Reading a helical minibinder against a TlpA family reductase, one change at a time

The target is a TlpA family protein disulfide reductase from Bacteroidota, possibly a single domain of it, and the binder is a 76-residue minibinder.

Target sequence: MKQLTFIFLSLFCFSFAASGQKSVPDVNVKSLDGQSFNLKEYTSDPDKTYILDFWATWCSPCKKELDAISDYYEDWQAEYNVELIAVTIDNQRALPKVPGIVETKGWEYTIFAGNEEAMRTAFNFQTIPQTVIVKNGLIIFEHNGYVPGDEEELEEVMAKAKGGE

Starting binder sequence: SMFEIVKREGLLALASNDLERVKRAREITKDYLKVMKDQVKEAEGDEERRARLKAEQKQLYIIIAKLNDKKEFLEA

Computed backbone of the complex, before any changes:
């Protein structure tokens, strides 16, 4: 009757798995036609995975990243139910350039504009590109910068999120 | 190997000023990178093969980025 002491250890191991991930910040962005959206609310669909990609028209590595992803984006949408949200931090002078760049590049991403200071503060980044993956209202991945091949890690994260873990 | 064939064609296209060759090499490299994603998944549990495939992918990601830049330069 002294063999009942080992059951409690299995329950203790599950308590630490869920801590440490951040919620999507409660911050507003605008569509290019000026309609306001809340990013926390916009990314709340539990069936979708979201990529937040912070960029600007003056950011060459940002545009290289978005161009590289465009080769795979349709496949990613079909396989992972993903929506990429390209959030430009361009100021009011540069913001009018965004529609032309998007059209010339043939990007099919959701395009929002965010205030630079508000985005840097809310998502805790200093330089762009900044890439964030969201699932179930939680930030499950963050990456700063771009080198060719970084899109492989994005796909690995999306594949894990699809499995529901 | 298919990796060596794709890599060699990419490098030859980069050395050329032939836009159509650059476009073809870009498409071939893109298509093979998609095949390699499946090969990496299939190599789960084989650490040596998986590491080799990832190292090869890294080389081709660099080549396709250069092919993209070359294409834009030649089109300008």
């Amino acid at each position: 009757m002294k063999q009942l002491t080992f059951i409690f250890l299995s329950l203790f191991c599950f308590s630490f798995a869920a801590s440490g991930q951040k919620s999507v910040p409660d911050v507003n962005v605008k569509s290019l036609d000026g309609q306001s959206f809340n990013l926390k609310e916009y990314t709340s669909d539990p069936d979708k995975t979201y990529i937040l990609d912070f960029w600007a028209t003056w950011c060459s590595p940002c545009k290289k990243e978005l161009d590289a992803i465009s080769d795979y984006y349709e496949d990613w949408q079909a396989e992972y139910n993903v929506e990429l949200i390209a959030v430009t931090i361009d100021n009011q002078r540069a913001l009018p350039k965004v529609p032309g760049i998007v059209e010339t590049k043939g990007w099919e991403y959701t395009i929002f504009a965010g205030n630079e200071e508000a985005m840097r503060t809310a998502f805790n980044f200093q330089t762009i590109p900044q890439t964030v993956i969201v699932k179930n209202g939680l930030i499950i991945f963050e990456h700063n910068g771009y080198v060719p091949g970084d899109e492989e890690e994005l796909e690995e994260v999306m594949a894990k999120a699809k499995g529901g873990e | 190997s298919m990796f060596e064939i794709v890599k060699r064609e990419g490098l030859l296209a980069l050395a050329s000023n032939d836009l159509e060759r650059v476009k073809r090499a870009r498409e071939i490299t893109k298509d093979y990178l998609k095949v390699m994603k499946d090969q990496v998944k299939e190599a789960e549990g084989d650490e040596e093969r998986r590491a080799r495939l990832k190292a090869e992918q890294k080389q081709l990601y660099i080549i396709i980025a250069k092919l993209n830049d070359k294409k834009e330069f030649l089109e300008a």

Everything here is computed, not measured: the structures are models, and each verdict on binding reflects how favorably a structure prediction model rates that variant's interface.

What happens if the binder's K37, in helix 2, becomes an aspartate (K37D)? The candidate is predicted to bind worse than the starting design, which stays the parent. In the parent, K37 lies along the target's E155 and forms a salt bridge with it. With D37, the model no longer settles on a confident placement for the binder, so there are no new contacts to read. A likely reason is charge: the change puts a negative side chain where a positive one had been paired with a glutamate.

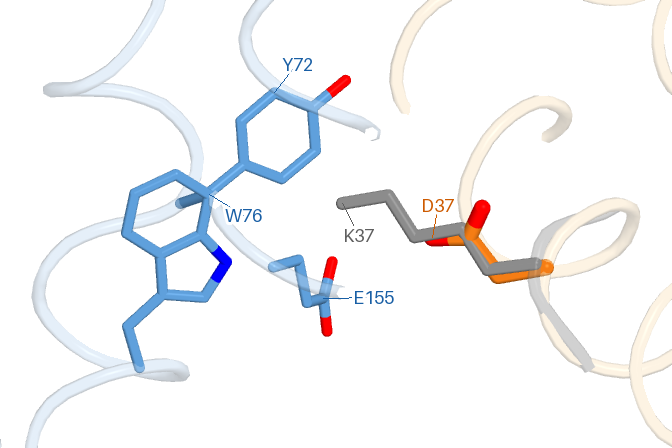
K37D laid onto the earlier design's pose, with the old side chain in gray, the new one in orange and the target's Y72, W76 and E155 in blue. These views use one predicted model apiece and draw its polar contacts as dashes; the text goes by what most predictions agree on, which may be fewer bonds.

Helix 3 of the binder carries a small alanine, A65, against the target's P148. Could a longer, charged side chain do more there, as in A65E? This candidate ranks better, and E65 is carried forward in the new parent. The contact with P148 remains, and the side chain now also reaches the target's K64. Since glutamate is negative and lysine positive, the added reach probably brings a favorable attraction that alanine could not offer.

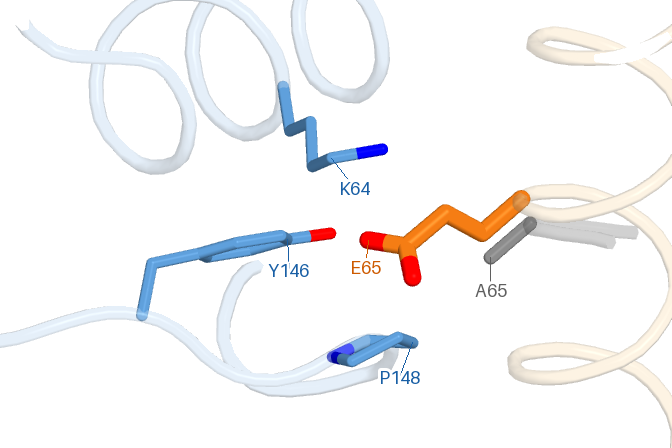
A65E, shown with the target's K64, Y146 and P148.

Next come two changes in helix 2 that swap polar residues for greasy ones, T29V/D31I. Do they matter, given that neither position steadily touches the target? They do: the pair is predicted to bind better, and both changes join the parent. The contacts offer no explanation, because V29 and I31 don't steadily touch the target either. The benefit may come from within the binder, but the model's contacts don't show that, and the two changes were not tested apart.

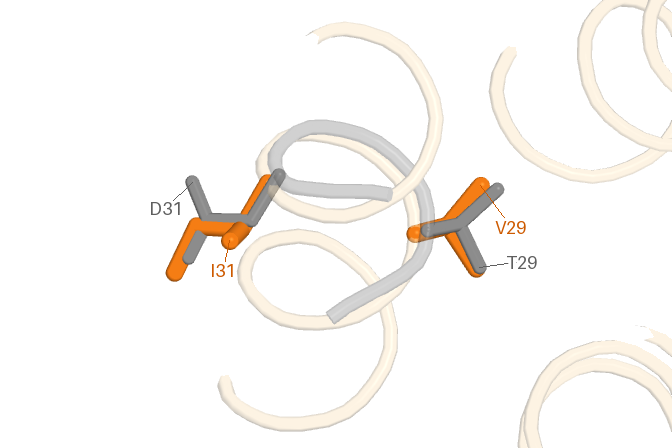
T29V/D31I, with no target residue close enough to be drawn.

The binder's K34, also in helix 2, rests on the target's Y72 and forms a salt bridge with D75. Would a methionine, similar in length but uncharged, serve as well (K34M)? No, the candidate is predicted to bind far worse, and the parent keeps its lysine. M34 still rests on Y72, but the salt bridge with D75 is gone. Contact with the aromatic ring alone is apparently not enough here, and the lost charge is the likeliest cause.

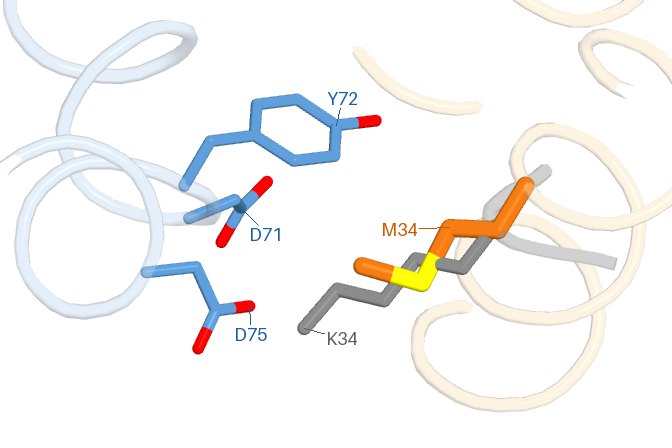
K34M, shown with the target's D71, Y72 and D75.

What if two neighboring positions on helix 3 both become lysine, Y61K/E65K? Together the changes are predicted to be very harmful, and the parent is unchanged. Y61 had been covering P148, G149 and E151 of the target, while E65 sat against K64 and P148. The variant gets no confident pose. One plausible problem is that K65 would bring a positive charge toward the target's own K64, but the pair doesn't reveal how much each change contributes.

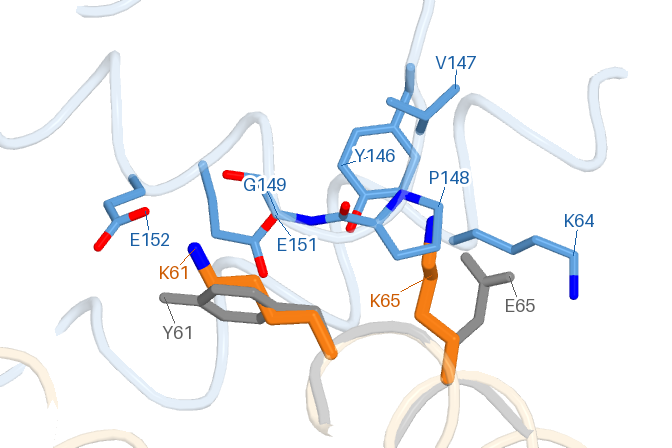
Y61K/E65K laid onto the earlier design's pose, with the target's K64, Y146, V147, P148, G149, E151 and E152.

The same tyrosine can be tried as an arginine, this time alongside a shorter amide one helical turn earlier: Q57N/Y61R. How does that pair fare? It ranks far lower than the parent, which stays in place. In the parent, Q57 makes a hydrogen bond to the target's E152, and Y61 covers P148, G149 and E151. The model finds no dependable arrangement for the variant. Losing the aromatic ring may be part of the trouble, though the shorter side chain at 57 could contribute too.

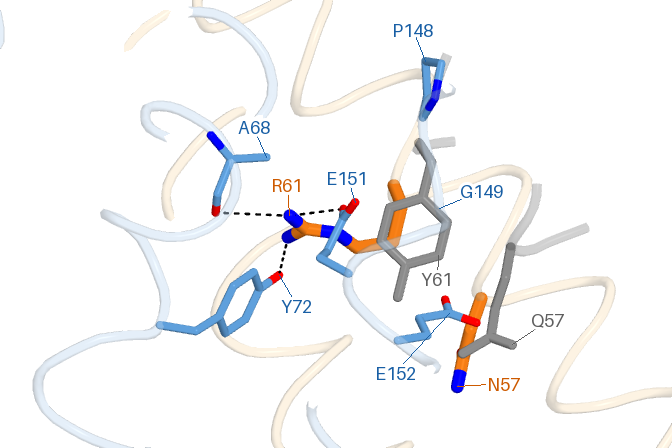
Y61R/Q57N, shown with the target's A68, Y72, P148, G149, E151 and E152.

Lysine and arginine are both positive, so can they be exchanged freely on helix 2? K30R/K34R puts that to the test, and the candidate is a far poorer predicted binder. The parent keeps both lysines: K30 against the target's D71, and K34 on Y72 with its salt bridge to D75. With two arginines the confident pose disappears. Charge is preserved, so it can't account for the drop, and the contacts don't say what does. Nor do they show which arginine is responsible.

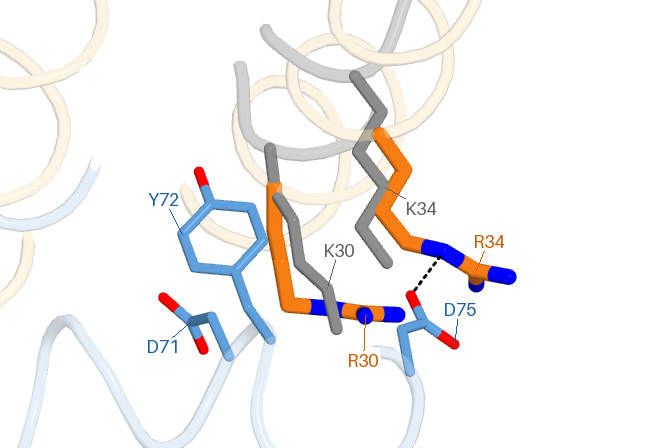
K34R/K30R, shown with the target's D71, Y72 and D75.

Perhaps position 61 would accept a larger aromatic. Y61W/D69L tries tryptophan there, while also replacing an aspartate further along helix 3 that forms a salt bridge with the target's K64. The result ranks far worse, and the parent stands. Once again the predicted pose is not one to trust. Removing the negative charge at 69 gives up an attraction to K64, which probably hurts, but the tryptophan can't be judged separately from it.

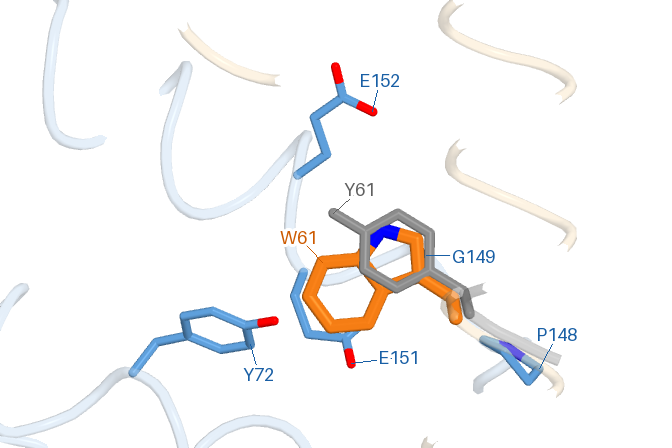
Y61W, shown with the target's Y72, P148, G149, E151 and E152.

Does the tyrosine need its hydroxyl group? Y61F removes just that and keeps the ring. This change is predicted to be harmless: the candidate comes out about level with the parent, which is retained. F61 still covers P148 and G149, and it touches E152 where the tyrosine touched E151. The aromatic ring therefore seems to matter more at this position than the hydroxyl.

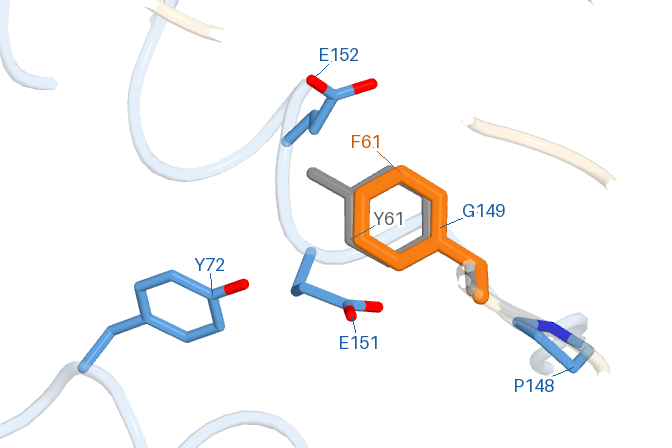
Y61F, shown with the target's Y72, P148, G149, E151 and E152.

On helix 3, the binder's I64 makes only a marginal contact with the target's D71. What would a lysine do in its place (I64K)? It is predicted to bind far better, and K64 enters the parent. The binder's new K64 (not to be confused with the target's K64) forms a salt bridge with D71 and a hydrogen bond to Y72. A greasy side chain could do little with an aspartate, so the gain plausibly comes from matching it with a positive charge.

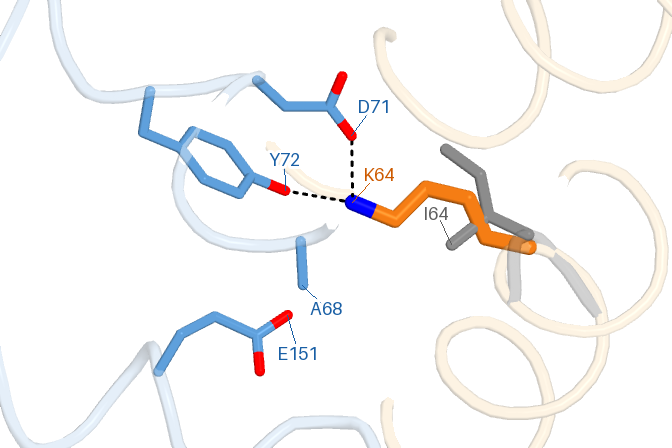
I64K, shown with the target's A68, D71, Y72 and E151.

Can the polar contacts on helix 3 be adjusted, with a greasy residue at 57 and a longer acid at 69? Q57L/D69E ranks worse than the parent, which carries on unchanged. The longer acid keeps its salt bridge with the target's K64, and the binder's K37 even picks up a contact with E152. But Q57's hydrogen bond to E152 is lost, and L57 only grazes that residue. Leucine can't replace that polar contact, which may explain the drop, although the change at 69 can't be ruled out.

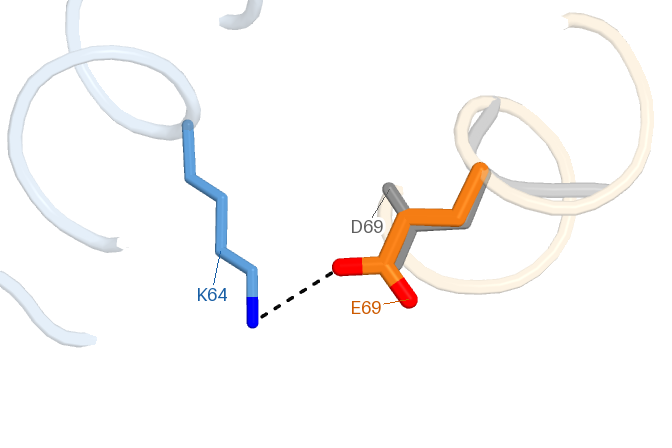
D69E, shown with the target's K64.

With the lysine at 64 in place, does the binder still need its glutamate at 65? E65A takes it back to alanine, and the candidate is predicted to bind worse, so E65 stays. A65 keeps its contact with P148 but no longer reaches the target's K64. Two neighboring contacts also vanish: Q57's hydrogen bond to E152 and I62's packing against P148. Losing a negative side chain beside a lysine is a reasonable explanation, and it agrees with the earlier gain from the opposite change.

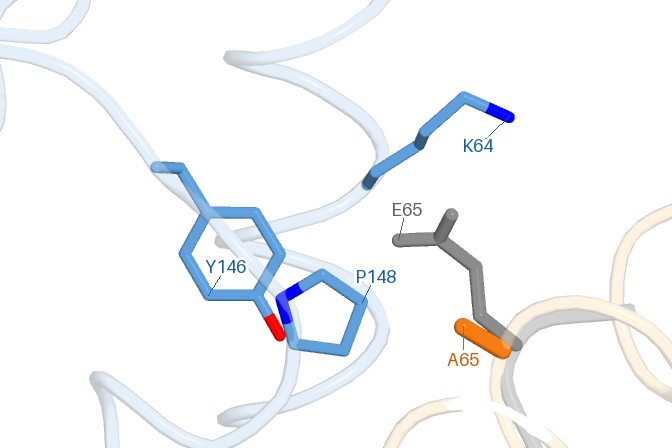
E65A, shown with the target's K64, Y146 and P148.

If aspartate is a poor fit at position 37, what about keeping the positive charge with K37R? This too is predicted to be harmful, and the parent holds on to its lysine. R37 retains the salt bridge with the target's E155 and adds contact with E152, so on paper it has more to offer. The listed contacts don't explain why it ranks lower.

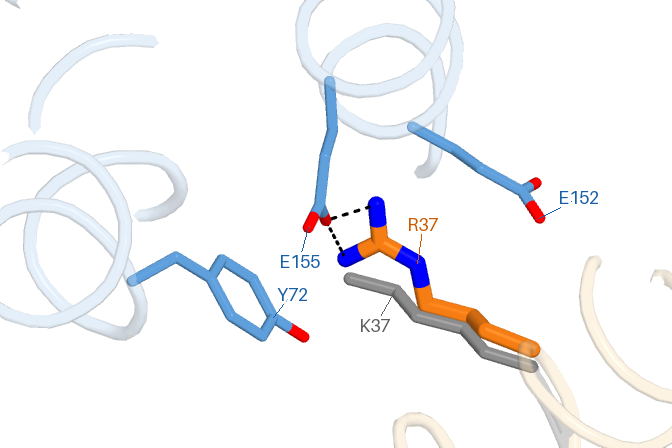
K37R, shown with the target's Y72, E152 and E155.

The binder's L33, in helix 2, brushes lightly against the target's Y72. Would a polar side chain make better use of that spot (L33Q)? The candidate ranks worse despite gaining a hydrogen bond to Y72, and the parent remains as it was. Elsewhere, K54 gains a salt bridge with E152 while Q57 loses its hydrogen bond to the same residue. The new contacts evidently don't make up for what is lost, and part of that loss may be leucine's greasy character.

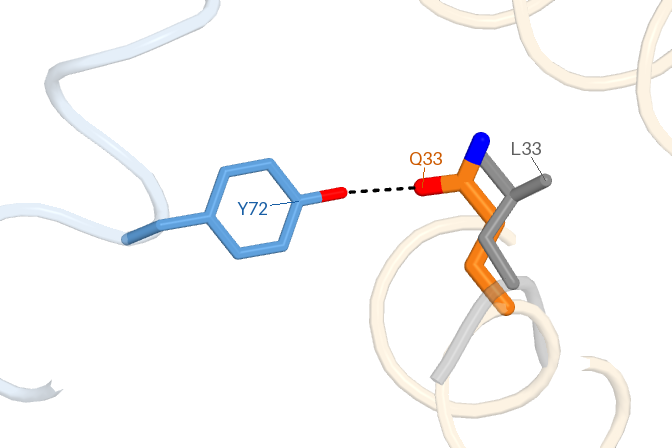
L33Q, shown with the target's Y72.

How much does the sign of the charge at position 64 matter? K64E reverses it, and the candidate is predicted to bind far worse, leaving the parent unchanged. The lysine's salt bridge with D71 and hydrogen bond to Y72 give way to a model without a confident pose. A glutamate facing an aspartate would be expected to repel it, which fits the size of the drop.

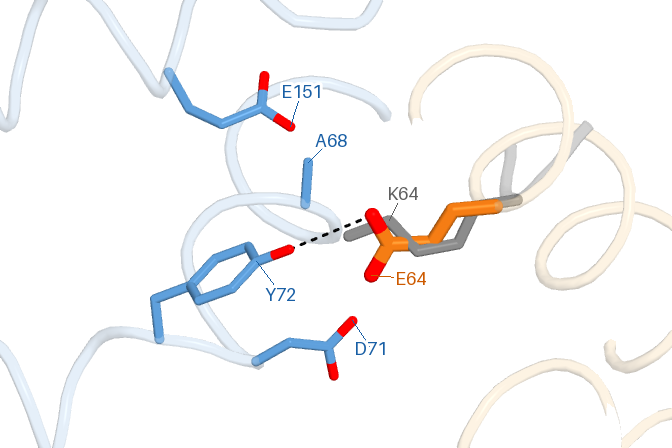
K64E, shown with the target's A68, D71, Y72 and E151.

That leaves the parent carrying A65E, T29V/D31I and I64K as the best design overall, predicted to bind far better than the starting one.

Final binder sequence: SMFEIVKREGLLALASNDLERVKRAREIVKIYLKVMKDQVKEAEGDEERRARLKAEQKQLYIIKEKLNDKKEFLEA

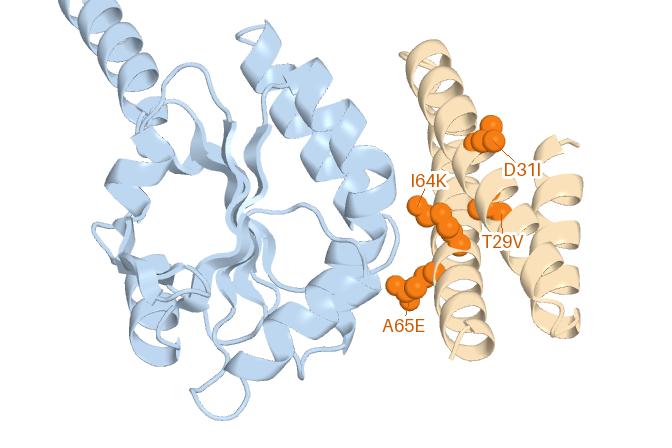
The whole final complex, with the target in pale blue, the binder in pale orange and the side chains that differ from the start as orange spheres.

What does this target want from a binder? The predictions favor matching its charges. Its acidic residues D71, D75 and E155 call for positive side chains, supplied here by the binder's K64, K34 and K37. Lysine is the safest choice at all three. At 64 it far outranks both isoleucine and glutamate, at 34 losing the charge is costly, and at 37 even arginine ranks lower. Arginine at 34 was tried only together with K30R, so that warning is less certain.

The target's own K64 wants the opposite: a negative side chain. Glutamate at binder position 65 beats alanine in both directions of the test, and lysine there fails when paired with Y61K. Aspartate at 69 also forms a salt bridge with this lysine, but its replacements were only tried alongside other changes, so its importance is likely, not shown.

Around P148 and G149, the predictions favor a tyrosine or phenylalanine at position 61. Lysine, arginine and tryptophan all appear in failed pairs, so none of them has been judged alone. Glutamine at 57 looks worth keeping for its hydrogen bond to E152, with the same caution, and leucine at 33 is preferred to glutamine. Valine at 29 and isoleucine at 31 help as a pair, for reasons the contacts don't reveal.

The main thing to avoid is placing a charge next to its like. The second is assuming that an extra contact, or a swap that preserves charge, must be an improvement: L33Q and K37R both look reasonable by their contacts, and both rank worse.